Student: What are the two sequences?

Tutor: The target is a phage baseplate protein: MQGMDRDTGKLLDDREHLLQSIQMILETPLGSRVMRPEFGSELFDLVDAPMNDATNLRIYAATHDALSKWEPRLRTLNVQVEDRKPGEIILIVKAIYQGEEVSIDGIRISRVARA

The starting design is a 90-residue minibinder: MSLPEIAEKVIEKFEEDIKNGNADVVQTKEFMKSLKDITKEDNELLDKLVKIAIKYVEFLNEEGEISEKEAKEIIKELKEAKEEIKKERQ

Co-folded model of the target and the binder:
Amino acid sequence: MQGMDRDTGKLLDDREHLLQSIQMILETPLGSRVMRPEFGSELFDLVDAPMNDATNLRIYAATHDALSKWEPRLRTLNVQVEDRKPGEIILIVKAIYQGEEVSIDGIRISRVARA
Amino acid sequence: MSLPEIAEKVIEKFEEDIKNGNADVVQTKEFMKSLKDITKEDNELLDKLVKIAIKYVEFLNEEGEISEKEAKEIIKELKEAKEEIKKERQ
């Protein structure tokens, strides 16, 4: 038993917490948080941009900038656009986390309308 | 090869050159020439890519791969080359 007496009996794995943090940073439009309007990324300005190489380079730069500001536990090595379609960007981030190289795939950025 | 893949490879090679002790003023200028070509006339994008390169230099210093003096010299050269490119584009 690993110290689970009072809680729900579940602890988030360090990597699960990291993935949640990355998704939160990248999926939060700049200015959308009242108490921290600088938090988030510029990616929402790019989700509906033309599907070309220049836009993909901007996506690369915007992702790198957001993660370097808001996830200090990562040292981002590169960012690849895995897939793009209208309204959606899918990313792969390669970074060093706790001295080990990691690859975080399937990071989805989309404009989701709630039904 | 896409522009993001080209940018990644150019920056990765520059970082490797620094780690191996092969980066000097000439190689730093060649790196910046590549960034100039990749960013065309987009100064905001140039600023972002140079910021990425500076972060990698700082990382190498924090890991002990290069000295603080070496890191400062490389960062100075990167910033100077960036401003020169921006003046040429006016």

Student: Where do they meet?

Tutor: The binder lays helices 1 and 3 against a target helix carrying Leu57, Arg58, Tyr60, Ala61, His64 and Asp65, and a neighbouring strand carrying Arg75 to Asn78. All structures and binding effects here are computed, not measured. Each round mutates the working design, the best binder so far, and is compared with it.

Student: What does A23S do, in a binder loop?

Tutor: The ranking is essentially unchanged. Neither alanine nor serine makes steady contact with the target, so the added hydroxyl has no evident partner there. The starting sequence remains the working design.

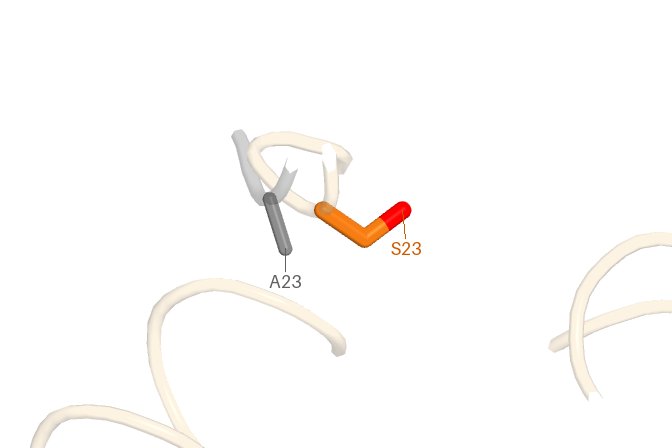
A23S, with no target residue near enough to draw; close-ups show old side chains in gray, new ones in orange and target residues in blue. In every panel, a dashed line is a polar contact in that particular model; some don't hold up in repeat predictions, and the text doesn't count them.

Student: And A7I in helix 1, with E62M in helix 3?

Tutor: The pair ranks far lower, with no reliable placement on the target. Binder Ala7 only grazes target Leu57, so isoleucine may be too bulky there, while methionine cannot keep Glu62's salt bridge to target Arg75. Either could be responsible.

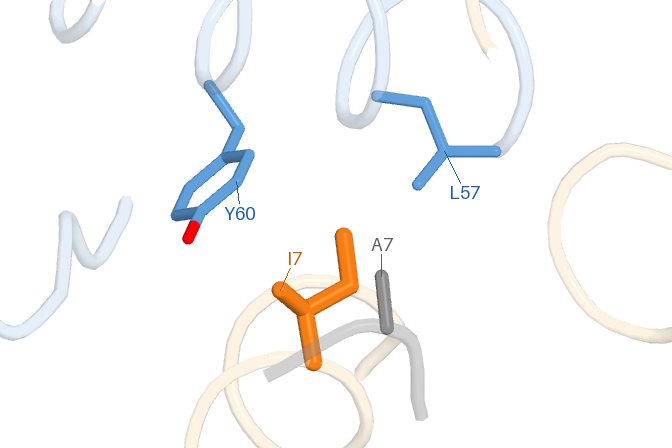
A7I beside target Leu57 and Tyr60.

Student: How about K48R with K51T, both in helix 3?

Tutor: They are predicted to impair binding, and the pose becomes uncertain. Binder Lys48 pairs with target Glu42, and Lys51 with target Asp65. Arginine keeps its charge but changes shape, whereas threonine gives up both charge and reach.

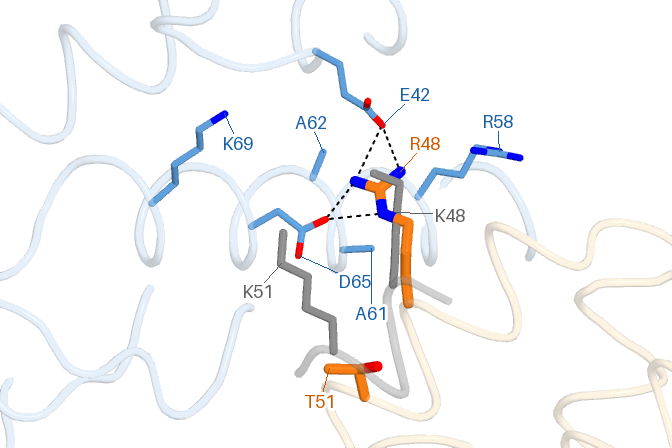
K48R and K51T among target Glu42, Arg58, Ala61, Ala62, Asp65 and Lys69.

Student: What about K48E with E63I?

Tutor: This also ranks lower, without a dependable pose. Glutamate at 48 would face target Glu42 with a like charge, a plausible cost. Binder Glu63 only brushes target Arg75, but its replacement may contribute too.

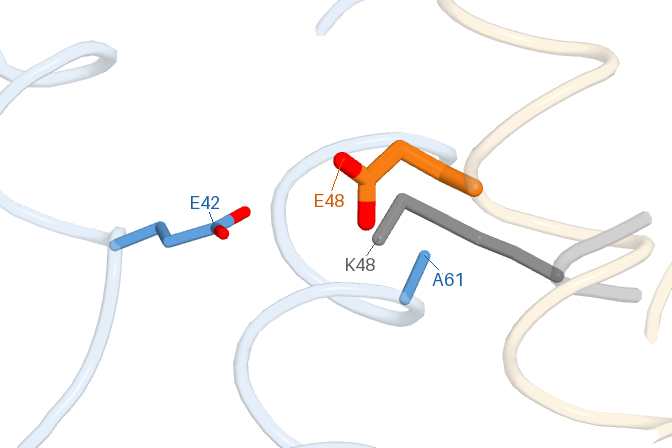
K48E near target Glu42 and Ala61.

Student: What happens with E15V in helix 1 and Y56D in helix 3?

Tutor: The modelled interface improves, and both enter the working design. Binder Tyr56 had hydrogen-bonded to the backbone of target Thr76 and Leu77. Asp56 instead hydrogen-bonds to target His64 and forms a salt bridge with Arg75. Val15 rests against that arginine, where Glu15 had no steady contact. Binder Glu12 also pairs with Arg75, while Glu62 lets go, and Glu8 gains contacts with target Tyr60 and the Val79 backbone. Surrounding the arginine with acidic and nonpolar groups probably helps, though neither mutation can be credited alone.

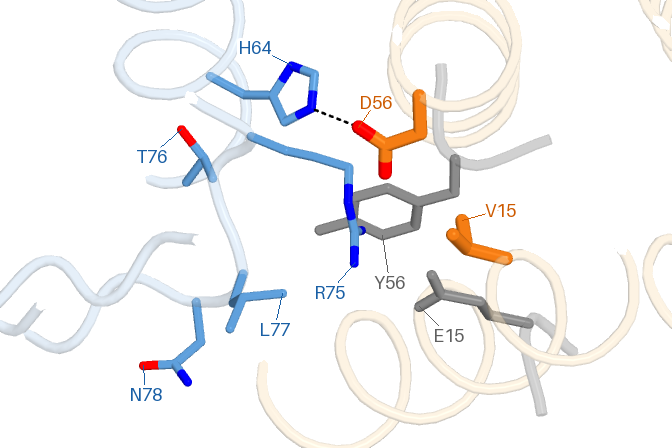
Y56D and E15V with target His64, Arg75, Thr76, Leu77 and Asn78.

Student: And L49I with I52Q, in helix 3?

Tutor: They rank far lower, and no trustworthy pose emerges. Binder Leu49 touches target Leu57, while Ile52 nestles among target Tyr60, Ala61 and His64. Reshaping one and making the other polar may spoil this largely hydrophobic centre.

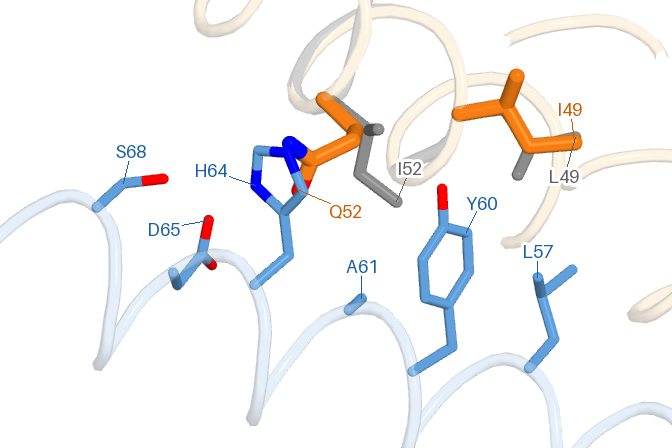
I52Q and L49I, overlaid on the earlier pose, with target Leu57, Tyr60, Ala61, His64, Asp65 and Ser68.

Student: How do E8M and K51Y fare?

Tutor: They are predicted to impair binding severely, leaving the placement unresolved. Methionine cannot reproduce binder Glu8's hydrogen bond to the target Val79 backbone, and tyrosine cannot replace Lys51's salt bridge to target Asp65. Their separate costs are unknown.

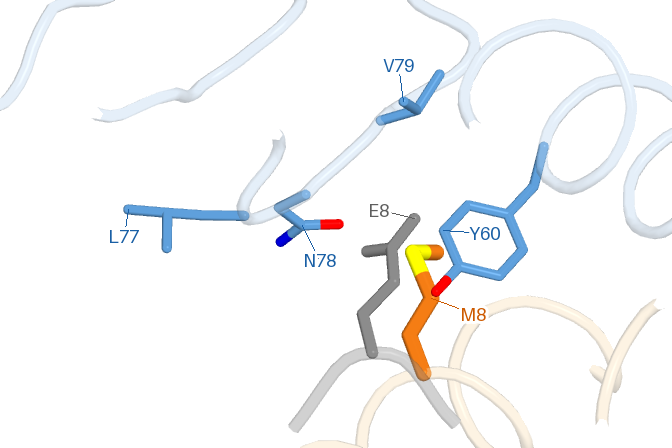
E8M near target Tyr60, Leu77, Asn78 and Val79.

Student: What about I11W in helix 1, with I52S?

Tutor: The modelled interface deteriorates. Despite its size, binder Trp11 only skims target Tyr60, as isoleucine did. Ser52 keeps target His64 but loses Tyr60 and Ala61, and binder Glu8 slips off Tyr60 as well. That fits a need for nonpolar bulk at 52, though tryptophan may share the blame.

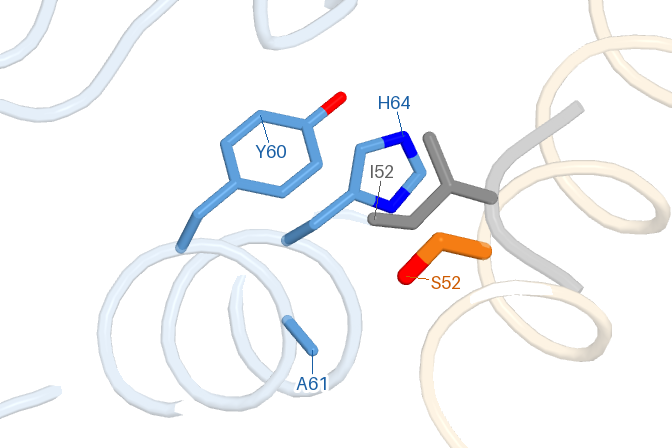
I52S facing target Tyr60, Ala61 and His64.

Student: And K51P on its own?

Tutor: It ranks far lower, with no convincing pose. Proline removes the salt bridge to target Asp65 and lacks the backbone NH needed within a helix. Lost charge and a distorted helix 3 are both plausible causes.

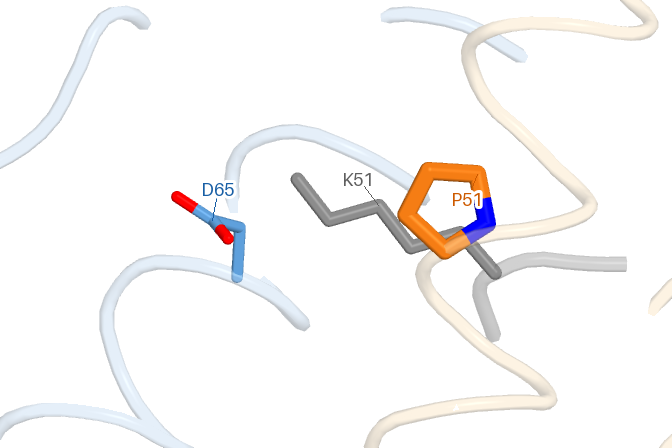
K51P opposite target Asp65.

Student: What does K48Y do?

Tutor: It is predicted to impair binding. In the working design, Lys48 lies against target Arg58 and Ala61. Tyrosine touches target Ala61, Ala62 and Asp65 and hydrogen-bonds to Glu42, but binder Glu8 loses target Tyr60 and Val79, and Glu12 loses Arg75. The ring's local gains seem to come at helix 1's expense.

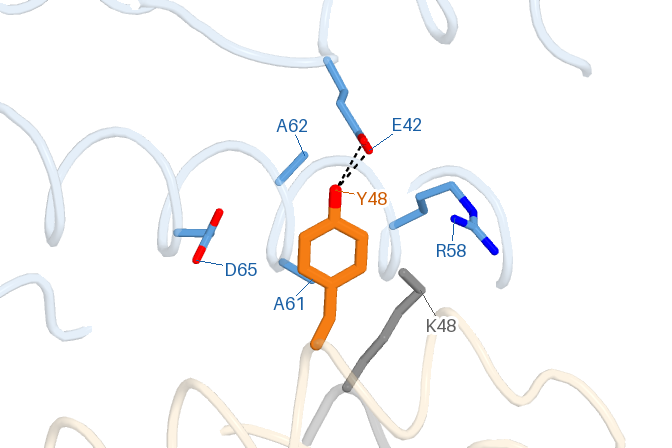
K48Y among target Glu42, Arg58, Ala61, Ala62 and Asp65.

Student: What about E12D, in helix 1?

Tutor: The design ranks lower. Binder Glu12's salt bridge with target Arg75 dwindles to a glancing contact. Aspartate has the same charge but is one methylene shorter, so reach appears to matter.

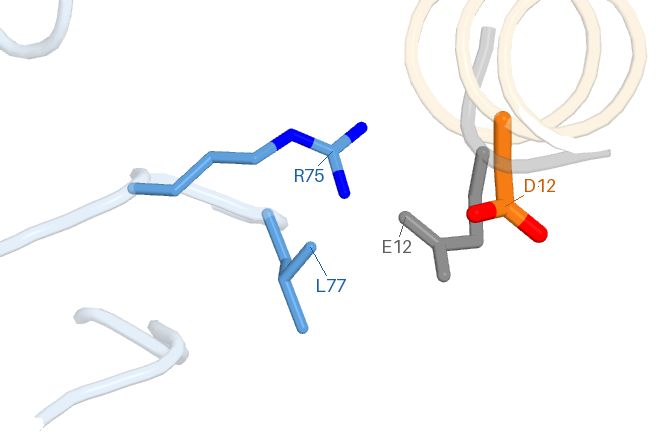
E12D near target Arg75 and Leu77.

Student: And V15K, one helical turn along?

Tutor: The modelled interface deteriorates. Where valine rested against target Arg75, lysine brings a like charge close. Binder Glu12 loses its bridge to that arginine, and Asp56 its hydrogen bond to target His64. Repulsion probably unsettles the whole cluster.

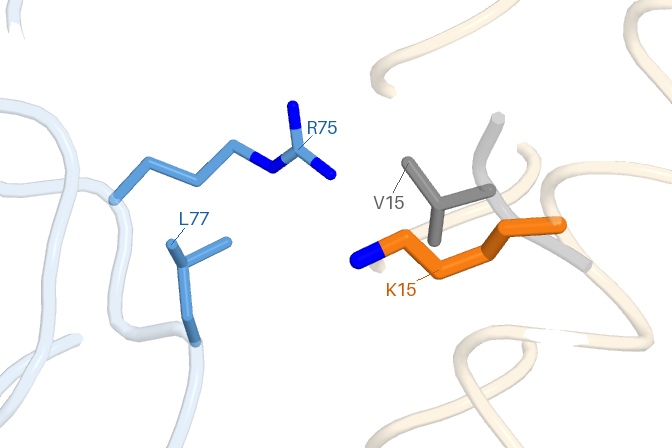
V15K near target Arg75 and Leu77.

Student: How does E44Q fare, early in helix 3?

Tutor: It ranks lower. Binder Glu44 forms a salt bridge with target Arg58, whereas the similarly sized but neutral glutamine finds no lasting partner. Binder Glu8 and Glu12 lose contacts too. The charge seems to help hold the binder in position.

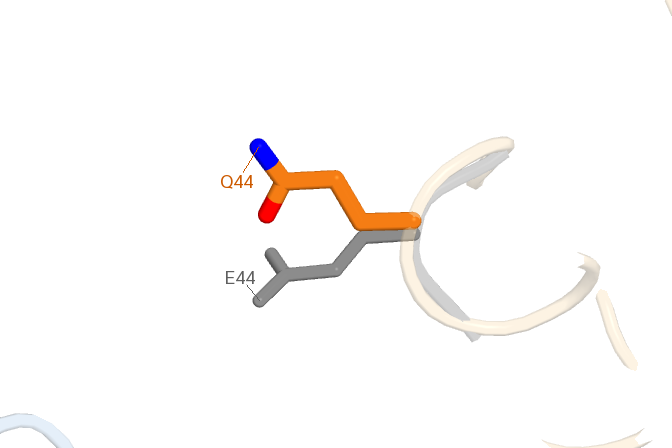
E44Q, with the old binder overlaid on the new pose and no target residue near enough to draw.

Student: What if K48Y comes with E12F?

Tutor: Together they are predicted to impair binding. This time Tyr48 touches target Arg58 and Ala61, just as lysine does. Phe12 gives up the salt bridge to target Arg75 and gains no steady contact. K48Y already ranks lower alone, so phenylalanine's share is unclear.

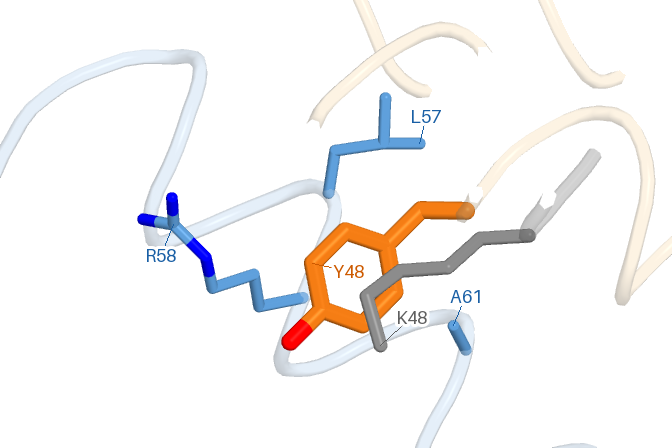
K48Y with target Leu57, Arg58 and Ala61.

Student: And L3K, at the start of helix 1?

Tutor: That ranks lower. Leucine and lysine both lie against target Asp53, and no salt bridge appears despite the opposite charges. The contacts don't explain the drop.

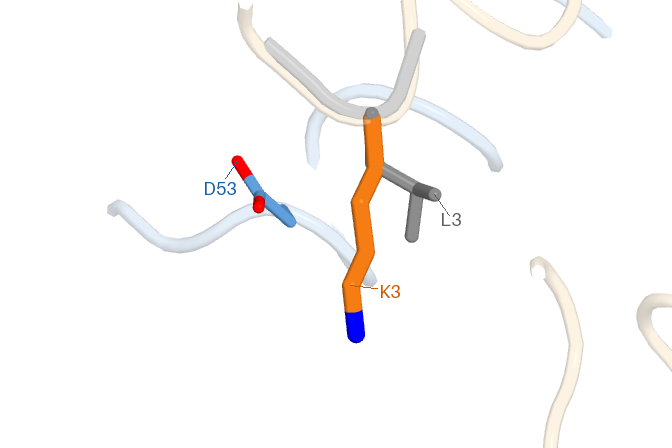
L3K beside target Asp53.

Student: What does E8S do?

Tutor: It is predicted to improve binding and joins the working design. Binder Glu8 touched target Tyr60 and Asn78 and hydrogen-bonded to the Val79 backbone. Serine keeps Asn78 and bonds to the target Leu77 backbone instead. A short polar side chain may simply fit better against this strand.

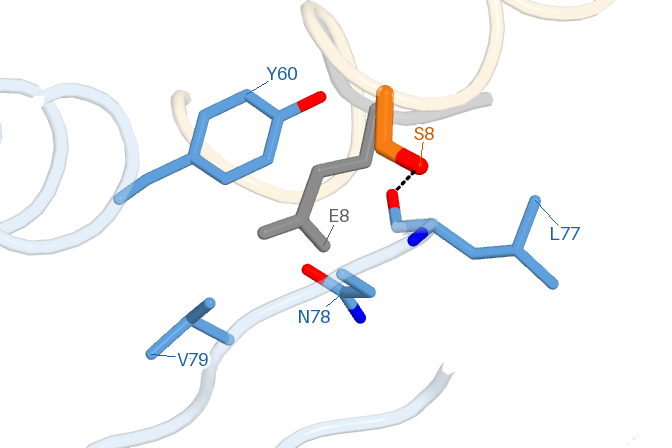
E8S with target Tyr60, Leu77, Asn78 and Val79.

Student: How about P4A, in helix 1?

Tutor: It ranks higher and is carried forward. Alanine touches target Asn56 and Leu57 just as proline did, while contacts appear between binder Leu49 and target Leu57, and binder Phe59 and target Arg73. Removing the rigid ring may let the helices settle better, but the local contacts reveal no cause.

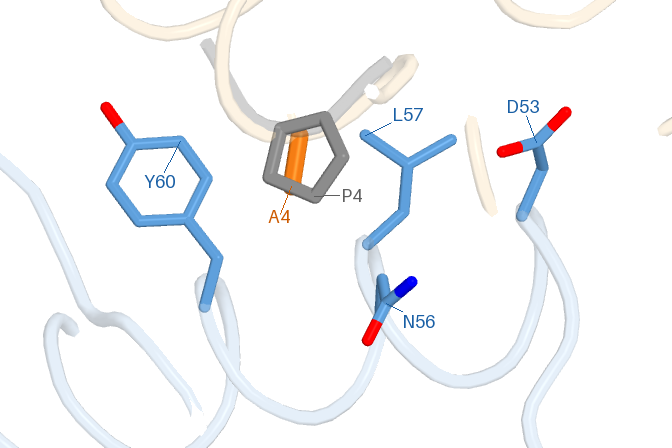
P4A near target Asp53, Asn56, Leu57 and Tyr60.

Student: And A7P?

Tutor: The modelled interface deteriorates sharply. Binder Ala7 lightly brushes target Leu57 and Tyr60. Proline presses on Leu57, but the pose shifts: binder Leu3 loses target Asp53 and Leu57, and Ala4 loses Asn56. New salt bridges from helix 3 don't compensate. Proline probably distorts helix 1.

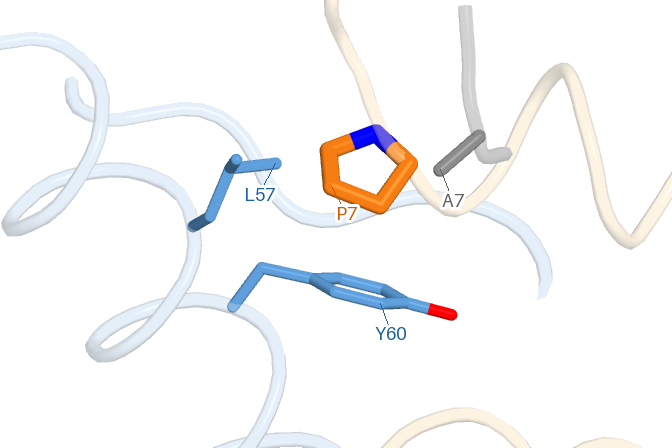
A7P beside target Leu57 and Tyr60.

Student: What about A53P with E62R, both in helix 3?

Tutor: The pair ranks higher, and both are kept. Binder position 53 has no steady target contact before or after. Glu62 had none left either, but Arg62 hydrogen-bonds to the backbone of target Pro72. Binder Glu5 gains a hydrogen bond to target Gln80, Lys48 pairs with target Glu42 again, and Ser8 trades its Leu77 bond for contact with target Tyr60. Arginine's reach is a tempting explanation, but proline could be adjusting the helix.

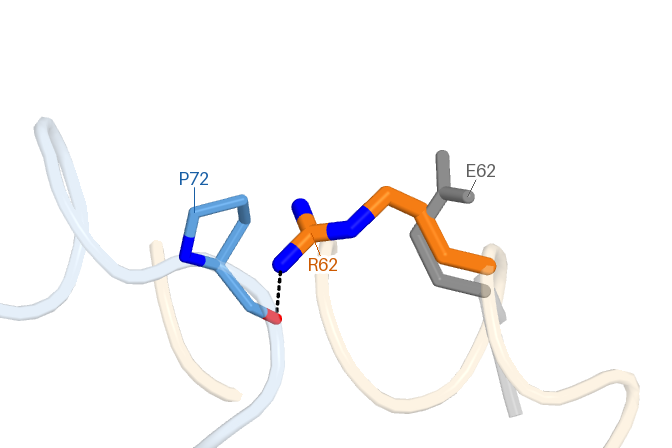
E62R with target Pro72.

Student: Which design comes out best overall?

Tutor: That one, carrying P4A, E8S, E15V, A53P, Y56D and E62R. It ranks far higher than the start, with a confidently predicted interface: MSLAEIASKVIEKFVEDIKNGNADVVQTKEFMKSLKDITKEDNELLDKLVKIPIKDVEFLNREGEISEKEAKEIIKELKEAKEEIKKERQ

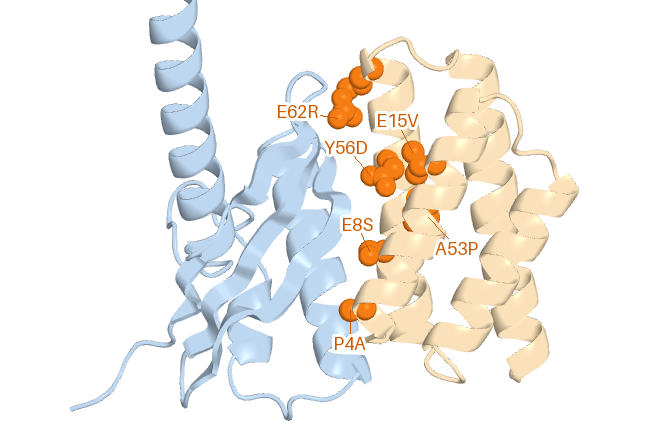
The final complex, with the target pale blue, the binder pale orange and side chains that differ from the start as orange spheres.

Student: So what does this target want from a binder?

Tutor: The predictions favor a nonpolar centre, with binder Leu3, Ala4, Ile38, Leu45 and Leu49 around target Leu57, and Ile52 against target Tyr60, Ala61 and His64. Small side chains suit binder positions 4, 7 and 8.

Around that centre, they favor matched charges. Binder Glu12 and Asp56 hold target Arg75, with Phe59 alongside, and binder Asp42 and Glu44 hold target Arg58. Binder Lys48 and Lys51 meet target Glu42 and Asp65, while Arg62 reaches the target Pro72 backbone.

They disfavor shortening Glu12, neutralizing Glu44, lysine at 3 or 15, tyrosine at 48, and proline at 7 or 51, although proline is accommodated at 53. Polar residues at 52 also look unfavorable, though they appear only alongside other mutations.